# A nanobody against ribosomal protein uL24

A tryptophan on a strand of the target is the landmark of this site, with lysines nearby and a cysteine-bearing loop to one side. The target is large ribosomal subunit protein uL24 from a Chloroflexota bacterium, possibly a single domain of it, and the binder is a nanobody (VHH).

Target sequence: MSNKMKLNDNVWVIAGKDIGKKGQIISIDLNKNKALVSGVNIIKRHQAPRSQSDPGGIIEKEAFIHCSNLKVICPSCDSPTRVGFRLLNDGKRARYCKIQKCNEVID

Starting nanobody: QVQLVESGGGLVQAGGSLRLSCAASGRILSTSVMGWFRQAPGKEREFVAVVSWSNGYTDYAHSVKGRFTISRDNAKNTVYLQMNSLKPEDTAVYYCAVFRISIREPPKNYWGQGTQVTVSS

Co-folded model of the target and the binder:
């Protein structure tokens, strides 16, 4: 089954503690249907020192959020959208914005 | 700065209807979405419906699709939520919200104080 979300998609959070935030997908776990989204679901981790220029300490980093909590933001019309799929003339599959006034390919 | 004021909540019997209104003070950017979220006791706040301010695109949570209709009046800076065929499961505090979701702009989110909707069986 095709995944409607991909790396670098801009997404809007519609559920959970980060509701209302937006960010860019930086990693996707397809098996668990979860993603890391920049600036979303920030947790604190202890990180051991790695070098003199990286002394470690408490850092903040993204933790996975379930994709059902996210909606794709169409880069062409800036609206939260449902993603559709269509075959291009060269046989490759492309995602498109299902908003009728937009209907643009999402790359 | 945007302030949001909800109205229209109340007590209604199952099968009934209510119409919520949310008036915004201040400027709503065309790249914003405006809509409704709800929170039942003991549950997380959840998406209900949204309308894109510039193009009028609407989207709904599966649980309300076909029963609720969101609409906007750009001249009055107001969104409405027409809630029909209400069920006890729709009981919640309903919050109006505005989100600046354009990837070309810094995020800016505004929430109302909420209006209670209670659906009796």
């Amino acid at each position: 089954m095709s995944n409607k979300m991909k790396l670098n998609d801009n997404v809007w959070v519609i559920a959970g503690k980060d509701i209302g935030k937006k960010g860019q997908i930086i990693s996707i776990d397809l098996n668990k249907n979860k993603a890391l989204v920049s600036g979303v679901n920030i947790i604190k981790r202890h990180q051991a020192p790695r070098s003199q220029s990286d002394p470690g300490g408490i850092i903040e980093k993204e933790a996975f959020i379930h994709c059902s909590n996210l909606k794709v933001i169409c880069p062409s019309c800036d609206s939260p959208t449902r993603v559709g799929f269509r075959l291009l003339n060269d046989g490759k599959r492309a995602r498109y914005c299902k908003i009728q006034k937009c209907n643009e390919v999402i790359d | 700065q945007v302030q949001l004021v909800e109205s229209g909540g109340g007590l209604v019997q199952a099968g009934g209807s209510l119409r919520l209104s949310c008036a915004a003070s201040g400027r709503i950017l065309s790249t914003s979405v405006m809509g409704w979220f709800r929170q039942a006791p003991g549950k997380e706040r959840e998406f209900v419906a949204v309308v894109s301010w510039s193009n009028g695109y609407t989207d709904y949570a599966h649980s309300v699709k076909g029963r609720f209709t969101i609409s906007r009046d750009n001249a009055k800076n107001t969104v409405y939520l027409q809630m029909n065929s209400l069920k006890p499961e729709d009981t919640a505090v309903y919050y109006c919200a505005v989100f600046r979701i354009s990837i070309r702009e810094p995020p800016k989110n505004y929430w109302g104080q909420g209006t209670q909707v209670t659906v009796s069986s």

All structures and binding changes here are computational predictions, not observations. Numbering runs sequentially along each chain and follows no antibody scheme.

At the start, binder V33, F37, V50, F99 and I101 surround the tryptophan, target W12. CDR3 runs past target G20 and K22, while CDR2 faces target S79 and R82. Each candidate is one substitution in the template, meaning the best design so far, and is compared with it.

## CDR3 along the target's strands

S102F replaces a binder serine that hydrogen-bonds to target D78 and, through its backbone, to target K22. As a result, much of the predicted affinity is lost. The complex cannot be modelled reliably, so the new contacts are unknown; the ring may simply be too bulky here.

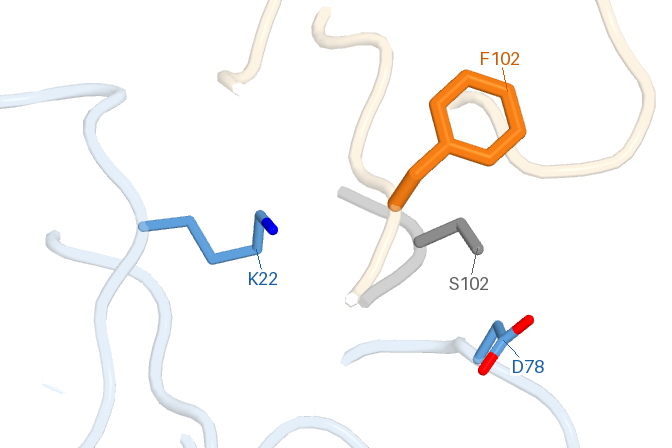
S102F beside target K22 and D78, with the old side chain gray, the new one orange and target residues blue. Dashes in these pictures mark polar contacts in a single prediction; the text goes by what most predictions agree on, which may be fewer bonds.

P107Q removes a proline resting against target K22. With this substitution, binding is likely to be better, and the candidate becomes the template. Glutamine lies along target K21 and K22 and hydrogen-bonds to the K22 backbone, although binder D59 loses its salt bridge to target R82. The added contact may help, as may release from proline's rigid backbone.

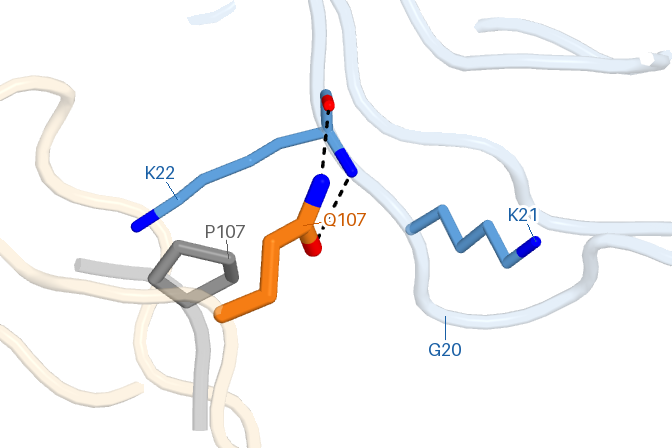
P107Q with target G20, K21 and K22.

I101V shortens a side chain touching target W12, I73, S79 and P80. The variant is predicted to engage the target as strongly as the template does. Valine keeps W12 and P80, which suggests that these are the contacts that matter most, and the bridge from binder D59 to target R82 returns. The template keeps isoleucine.

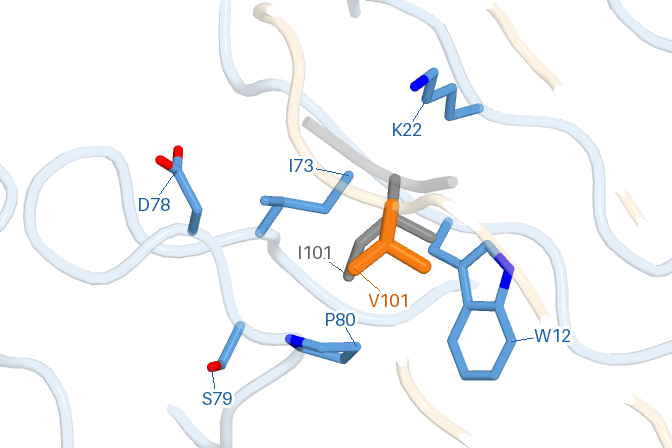
I101V among target W12, K22, I73, D78, S79 and P80.

N109Q lengthens an asparagine that hydrogen-bonds to the backbone of target G20. Predicted affinity is gained, and the substitution is carried forward. Glutamine rests against G20 without that bond. Binder D59 regains target R82 and binder I103 reaches target P75, while binder R100 loses its backbone bond to target K22 and binder I101 leaves target S79. With changes so scattered, no single contact explains the gain.

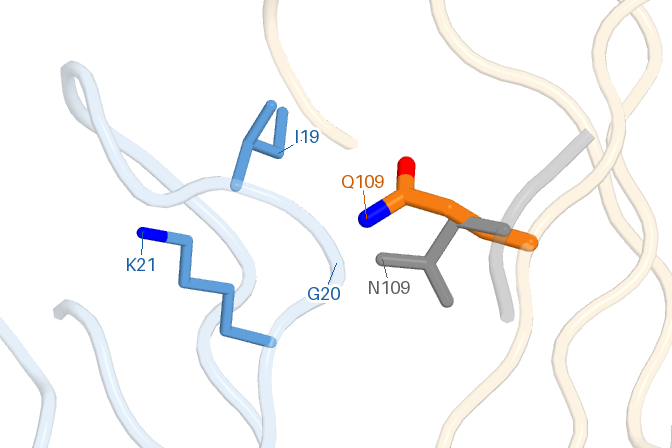
N109Q next to target I19, G20 and K21.

E105N alters a residue whose only contact is a bond from its backbone to target K22. If it is made, binding is likely to be comparable, so the template stands. Asparagine keeps the same bond, and the lost negative charge seems to have contributed little.

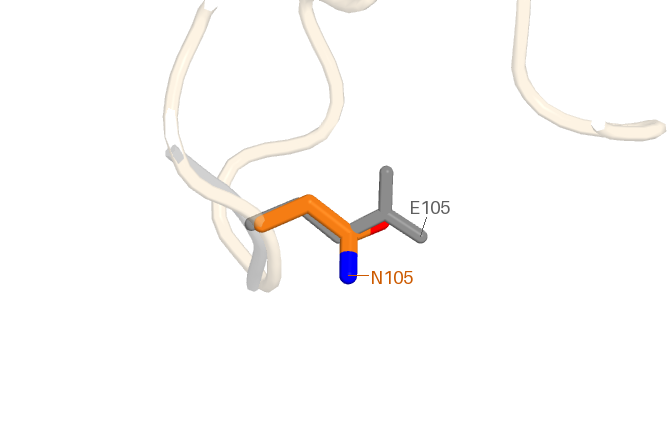
E105N, with no target residue close enough to be drawn.

F99A strips away a ring that lies against target W12 and G20. In the model, this variant binds about as strongly as the template, which retains phenylalanine. Alanine only grazes those residues, but binder F47 now meets W12, perhaps compensating. Binder N55 and Y57 also pick up target C77, while N55 lets go of target S79 and binder S102 of target D78.

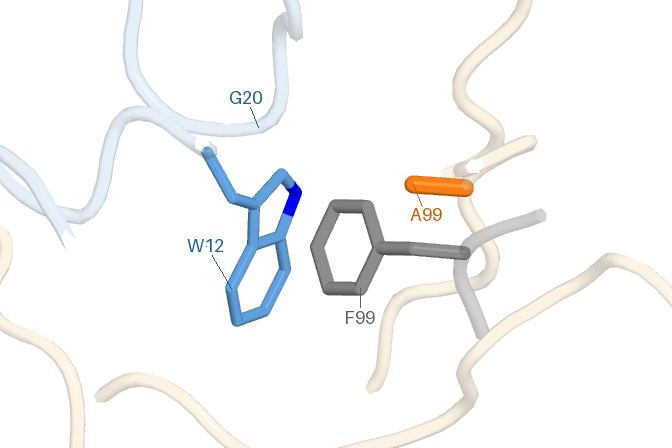
F99A facing target W12 and G20.

## CDR2 and the outer part of CDR3

Y57W enlarges a CDR2 tyrosine that touches target T81 and I99 and hydrogen-bonds to target R82. Predicted affinity is lost as a result. Tryptophan adds contact with target P80 but gives up the R82 bond, and binder S52 and N55 both lose their bonds to target S79. The larger ring probably unsettles this polar network.

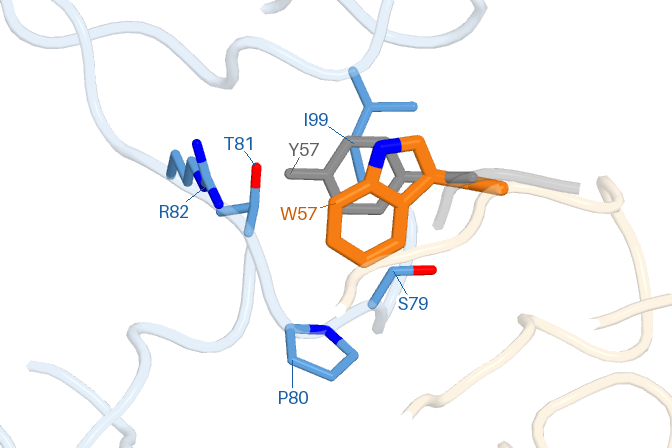
Y57W with target S79, P80, T81, R82 and I99.

E105R reverses the charge of the glutamate whose backbone bonds to target K22. Binding is expected to be comparable, and the substitution is not kept. The bond persists, and binder W111 gains contact with target I19. Since acidic, neutral and basic residues all fare alike, this position appears to work through its main chain.

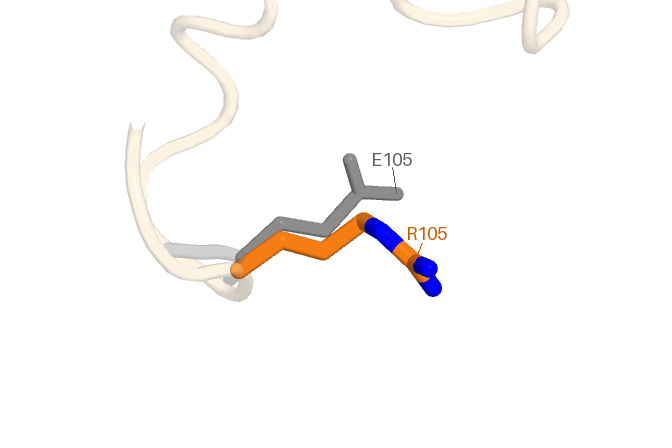
E105R, which has no target residue near enough to show.

I103T puts a smaller, polar residue in place of an isoleucine touching target N10 and P75. The variant is modelled as binding no more or less strongly than the template, which stays unchanged. Threonine keeps N10 and drops P75, so that hydrophobic contact looks dispensable.

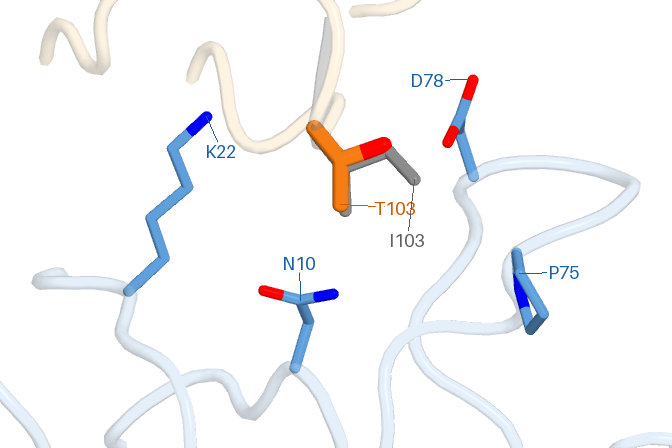
I103T near target N10, K22, P75 and D78.

Q107V replaces the glutamine that lies along target K21 and K22 and bonds to the K22 backbone. Predicted affinity is neither gained nor lost, and glutamine stays. Valine touches only K22. Elsewhere, binder E44, F47 and N55 gain contacts with target G16, I14 and K101 respectively, while binder V50 leaves target W12 and the CDR2 bonds to target S79 disappear. Glutamine's hydrogen bond is evidently not essential, so the earlier gain may owe something to removing proline.

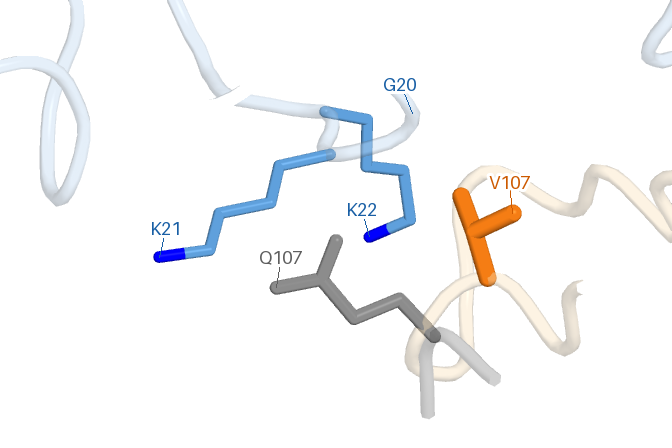
Q107V alongside target G20, K21 and K22.

D59W swaps out an aspartate that forms salt bridges with target K71 and R82. If it is made, binding is likely to be poorer. Tryptophan leans on K71 but cannot pair with either charge, the probable cause. Binder F47 also loses target I14 and K71, and binder Q109 loses target G20, though binder T31 reaches target D78.

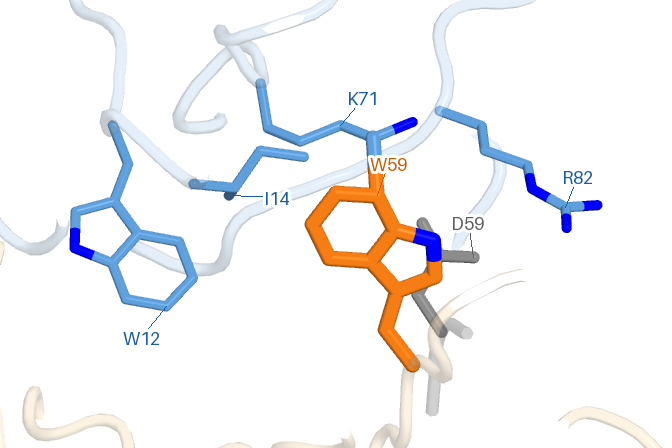
D59W with target W12, I14, K71 and R82.

S52N extends a serine that hydrogen-bonds to target S79. This variant is predicted to engage the target more strongly, and it becomes the template. Asparagine keeps S79 and adds bonds to the backbone of target C77 and D78. The surrounding contacts shift just as they did with F99A, including the loss of binder S102's hold on D78. That shift brought no gain before, so the amide's own bonds are the likelier source.

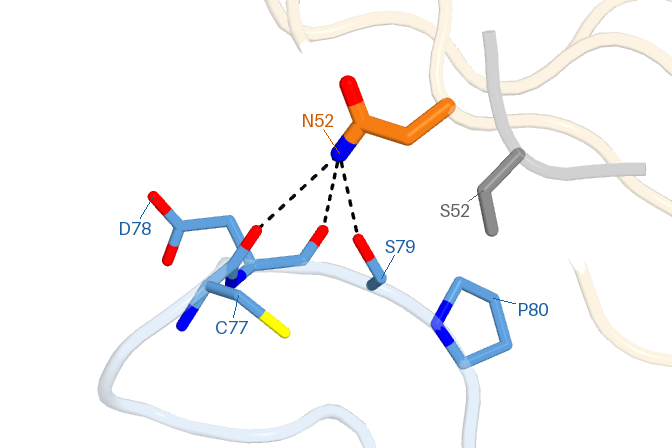
S52N against the target loop of C77, D78, S79 and P80.

## The CDR3 stem near G20 and K22

Q109N restores the starting residue, replacing a glutamine that now touches target G20 and bonds to the backbone of target I19. Predicted affinity is neither gained nor lost, so glutamine remains. Asparagine touches G20 and bonds to its backbone instead. Either amide seems able to find a partner, and glutamine's earlier advantage may depend on context.

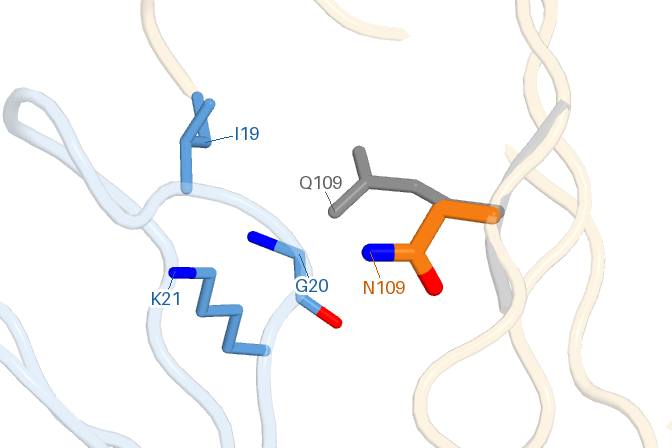
Q109N beside target I19, G20 and K21.

Q107W sets a large ring where glutamine contacts target K21 and K22. Binding is expected to be poorer. Tryptophan touches both lysines and target G20, and its backbone bond moves from K22 to G20, while binder R100 loses its own bond to K22. Because the smaller valine is tolerated, bulk that displaces the loop is a plausible cause.

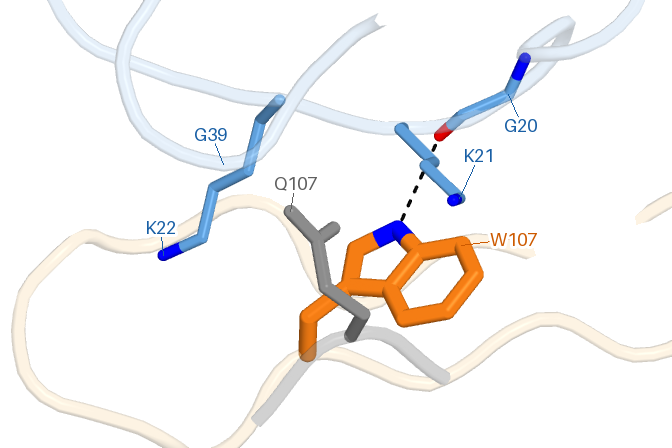
Q107W with target G20, K21, K22 and G39.

F99Y adds a hydroxyl to the ring lying against target W12 and G20. The variant is predicted to bind far less strongly than the template. Its contacts are unchanged and do not explain the drop. Given that alanine was tolerated earlier, the trouble may be a hydroxyl buried without room or a bonding partner.

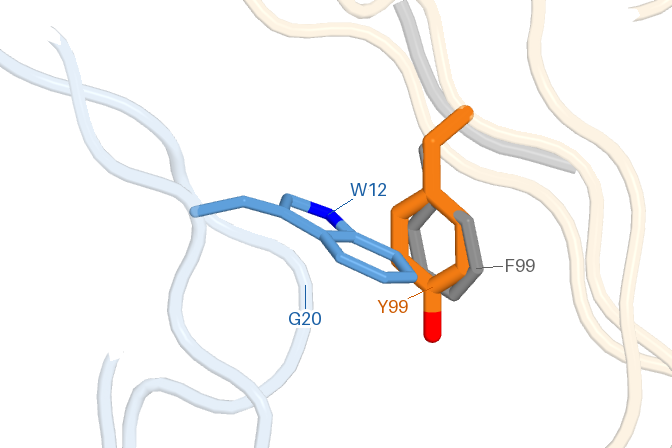
F99Y facing target W12 and G20.

R100D reverses the charge of an arginine whose backbone bonds to target K22. As a result, predicted affinity is gained, and the candidate takes over as template. Aspartate keeps that bond and adds a salt bridge to K22, while binder I103 gains target G23. An opposite charge beside the lysine, in place of a like one, probably accounts for the improvement.

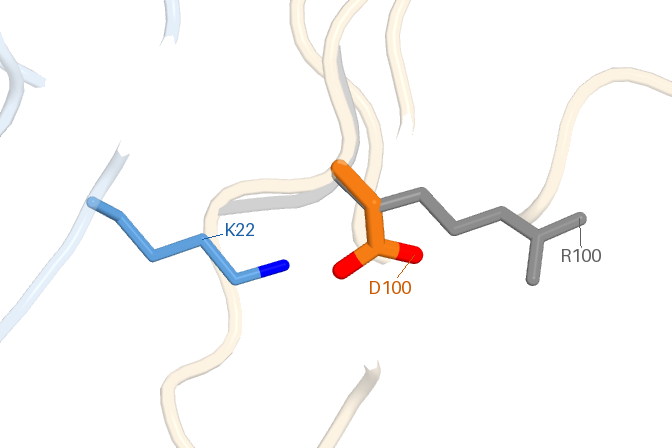
R100D and target K22.

## The surroundings of W12

I101N puts an amide in place of the isoleucine touching target W12, I73 and P80. If it is made, binding is likely to be far poorer. Asparagine retains only I73; binder V33 also loses W12, and binder P106 loses a backbone bond to target K22. Valine kept W12 and P80 at no evident cost, so this spot seems to need a nonpolar side chain covering them.

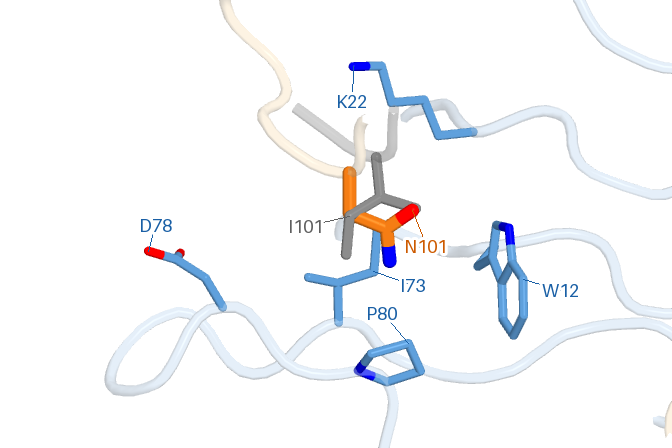
I101N among target W12, K22, I73, D78 and P80.

I103L moves the branch of a side chain that touches target N10 and G23. The variant is predicted to engage the target as strongly as the template, which keeps isoleucine. Leucine also reaches target K22 and Q24, to no apparent benefit. Together with the threonine result, this suggests a permissive position.

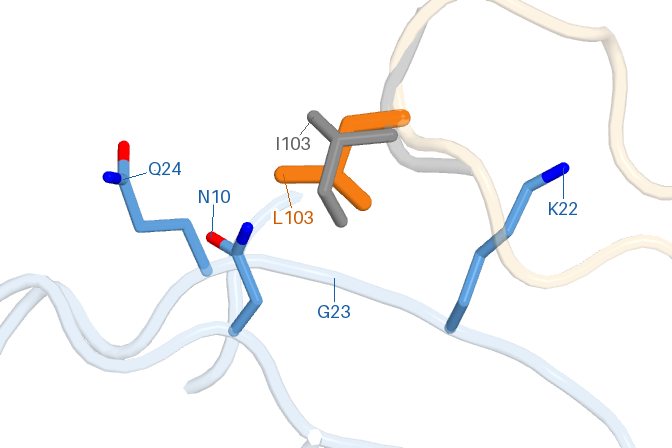
I103L with target N10, K22, G23 and Q24.

D59L replaces the aspartate bridging target K71 and R82 with an uncharged residue of similar size. Predicted affinity is lost. Leucine touches target K71, P80 and T81 but forms no salt bridge, while binder F47 leaves K71 and binder V50 leaves P80. As with tryptophan, nonpolar contact appears to be a poor exchange for the charge.

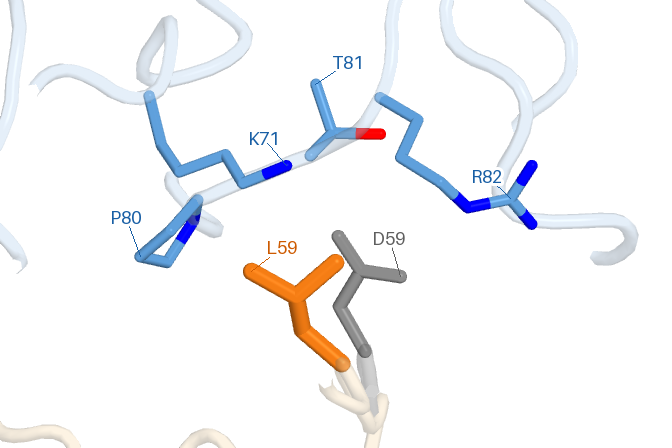
D59L near target K71, P80, T81 and R82.

## What the target wants

The best design carries S52N, R100D, P107Q and N109Q. It is predicted to bind far better than the starting nanobody, with a confidently modelled interface.

Final sequence: QVQLVESGGGLVQAGGSLRLSCAASGRILSTSVMGWFRQAPGKEREFVAVVNWSNGYTDYAHSVKGRFTISRDNAKNTVYLQMNSLKPEDTAVYYCAVFDISIREPQKQYWGQGTQVTVSS

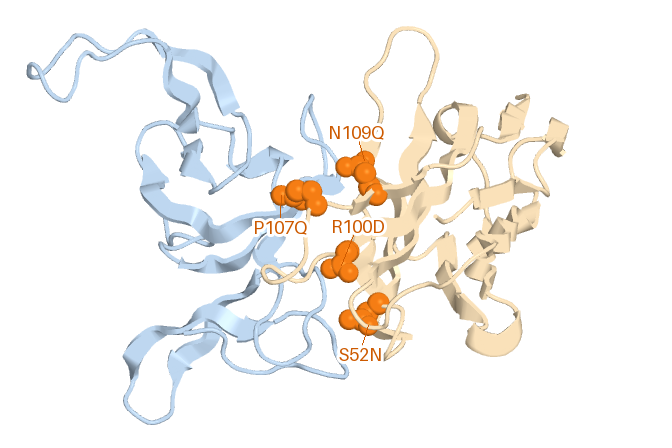
The whole final complex, with the target pale blue, the binder pale orange and the side chains that differ from the start as orange spheres.

The predictions favor a nonpolar cover over target W12 and P80, with isoleucine or valine at binder position 101. Binder V33, F37, F47 and V50 complete that cover, though they are untested. Position 99 accepts phenylalanine or alanine, but tyrosine should be avoided.

Around this core, the predictions favor aspartates facing the target's basic residues: binder D59 for target K71 and R82, and binder D100 for target K22. Asparagine at binder position 52 suits the target loop from C77 to S79. Along target I19 to K22, CDR3 does well with glutamine or valine at 107 and an amide at 109, while positions 103 and 105 tolerate variety.

The substitutions to avoid, by these predictions, are an amide at binder position 101, hydrophobic replacements for D59, phenylalanine at 102 and tryptophan at 57 or 107. Matching the target's charges and backbone appears to do more than adding bulk.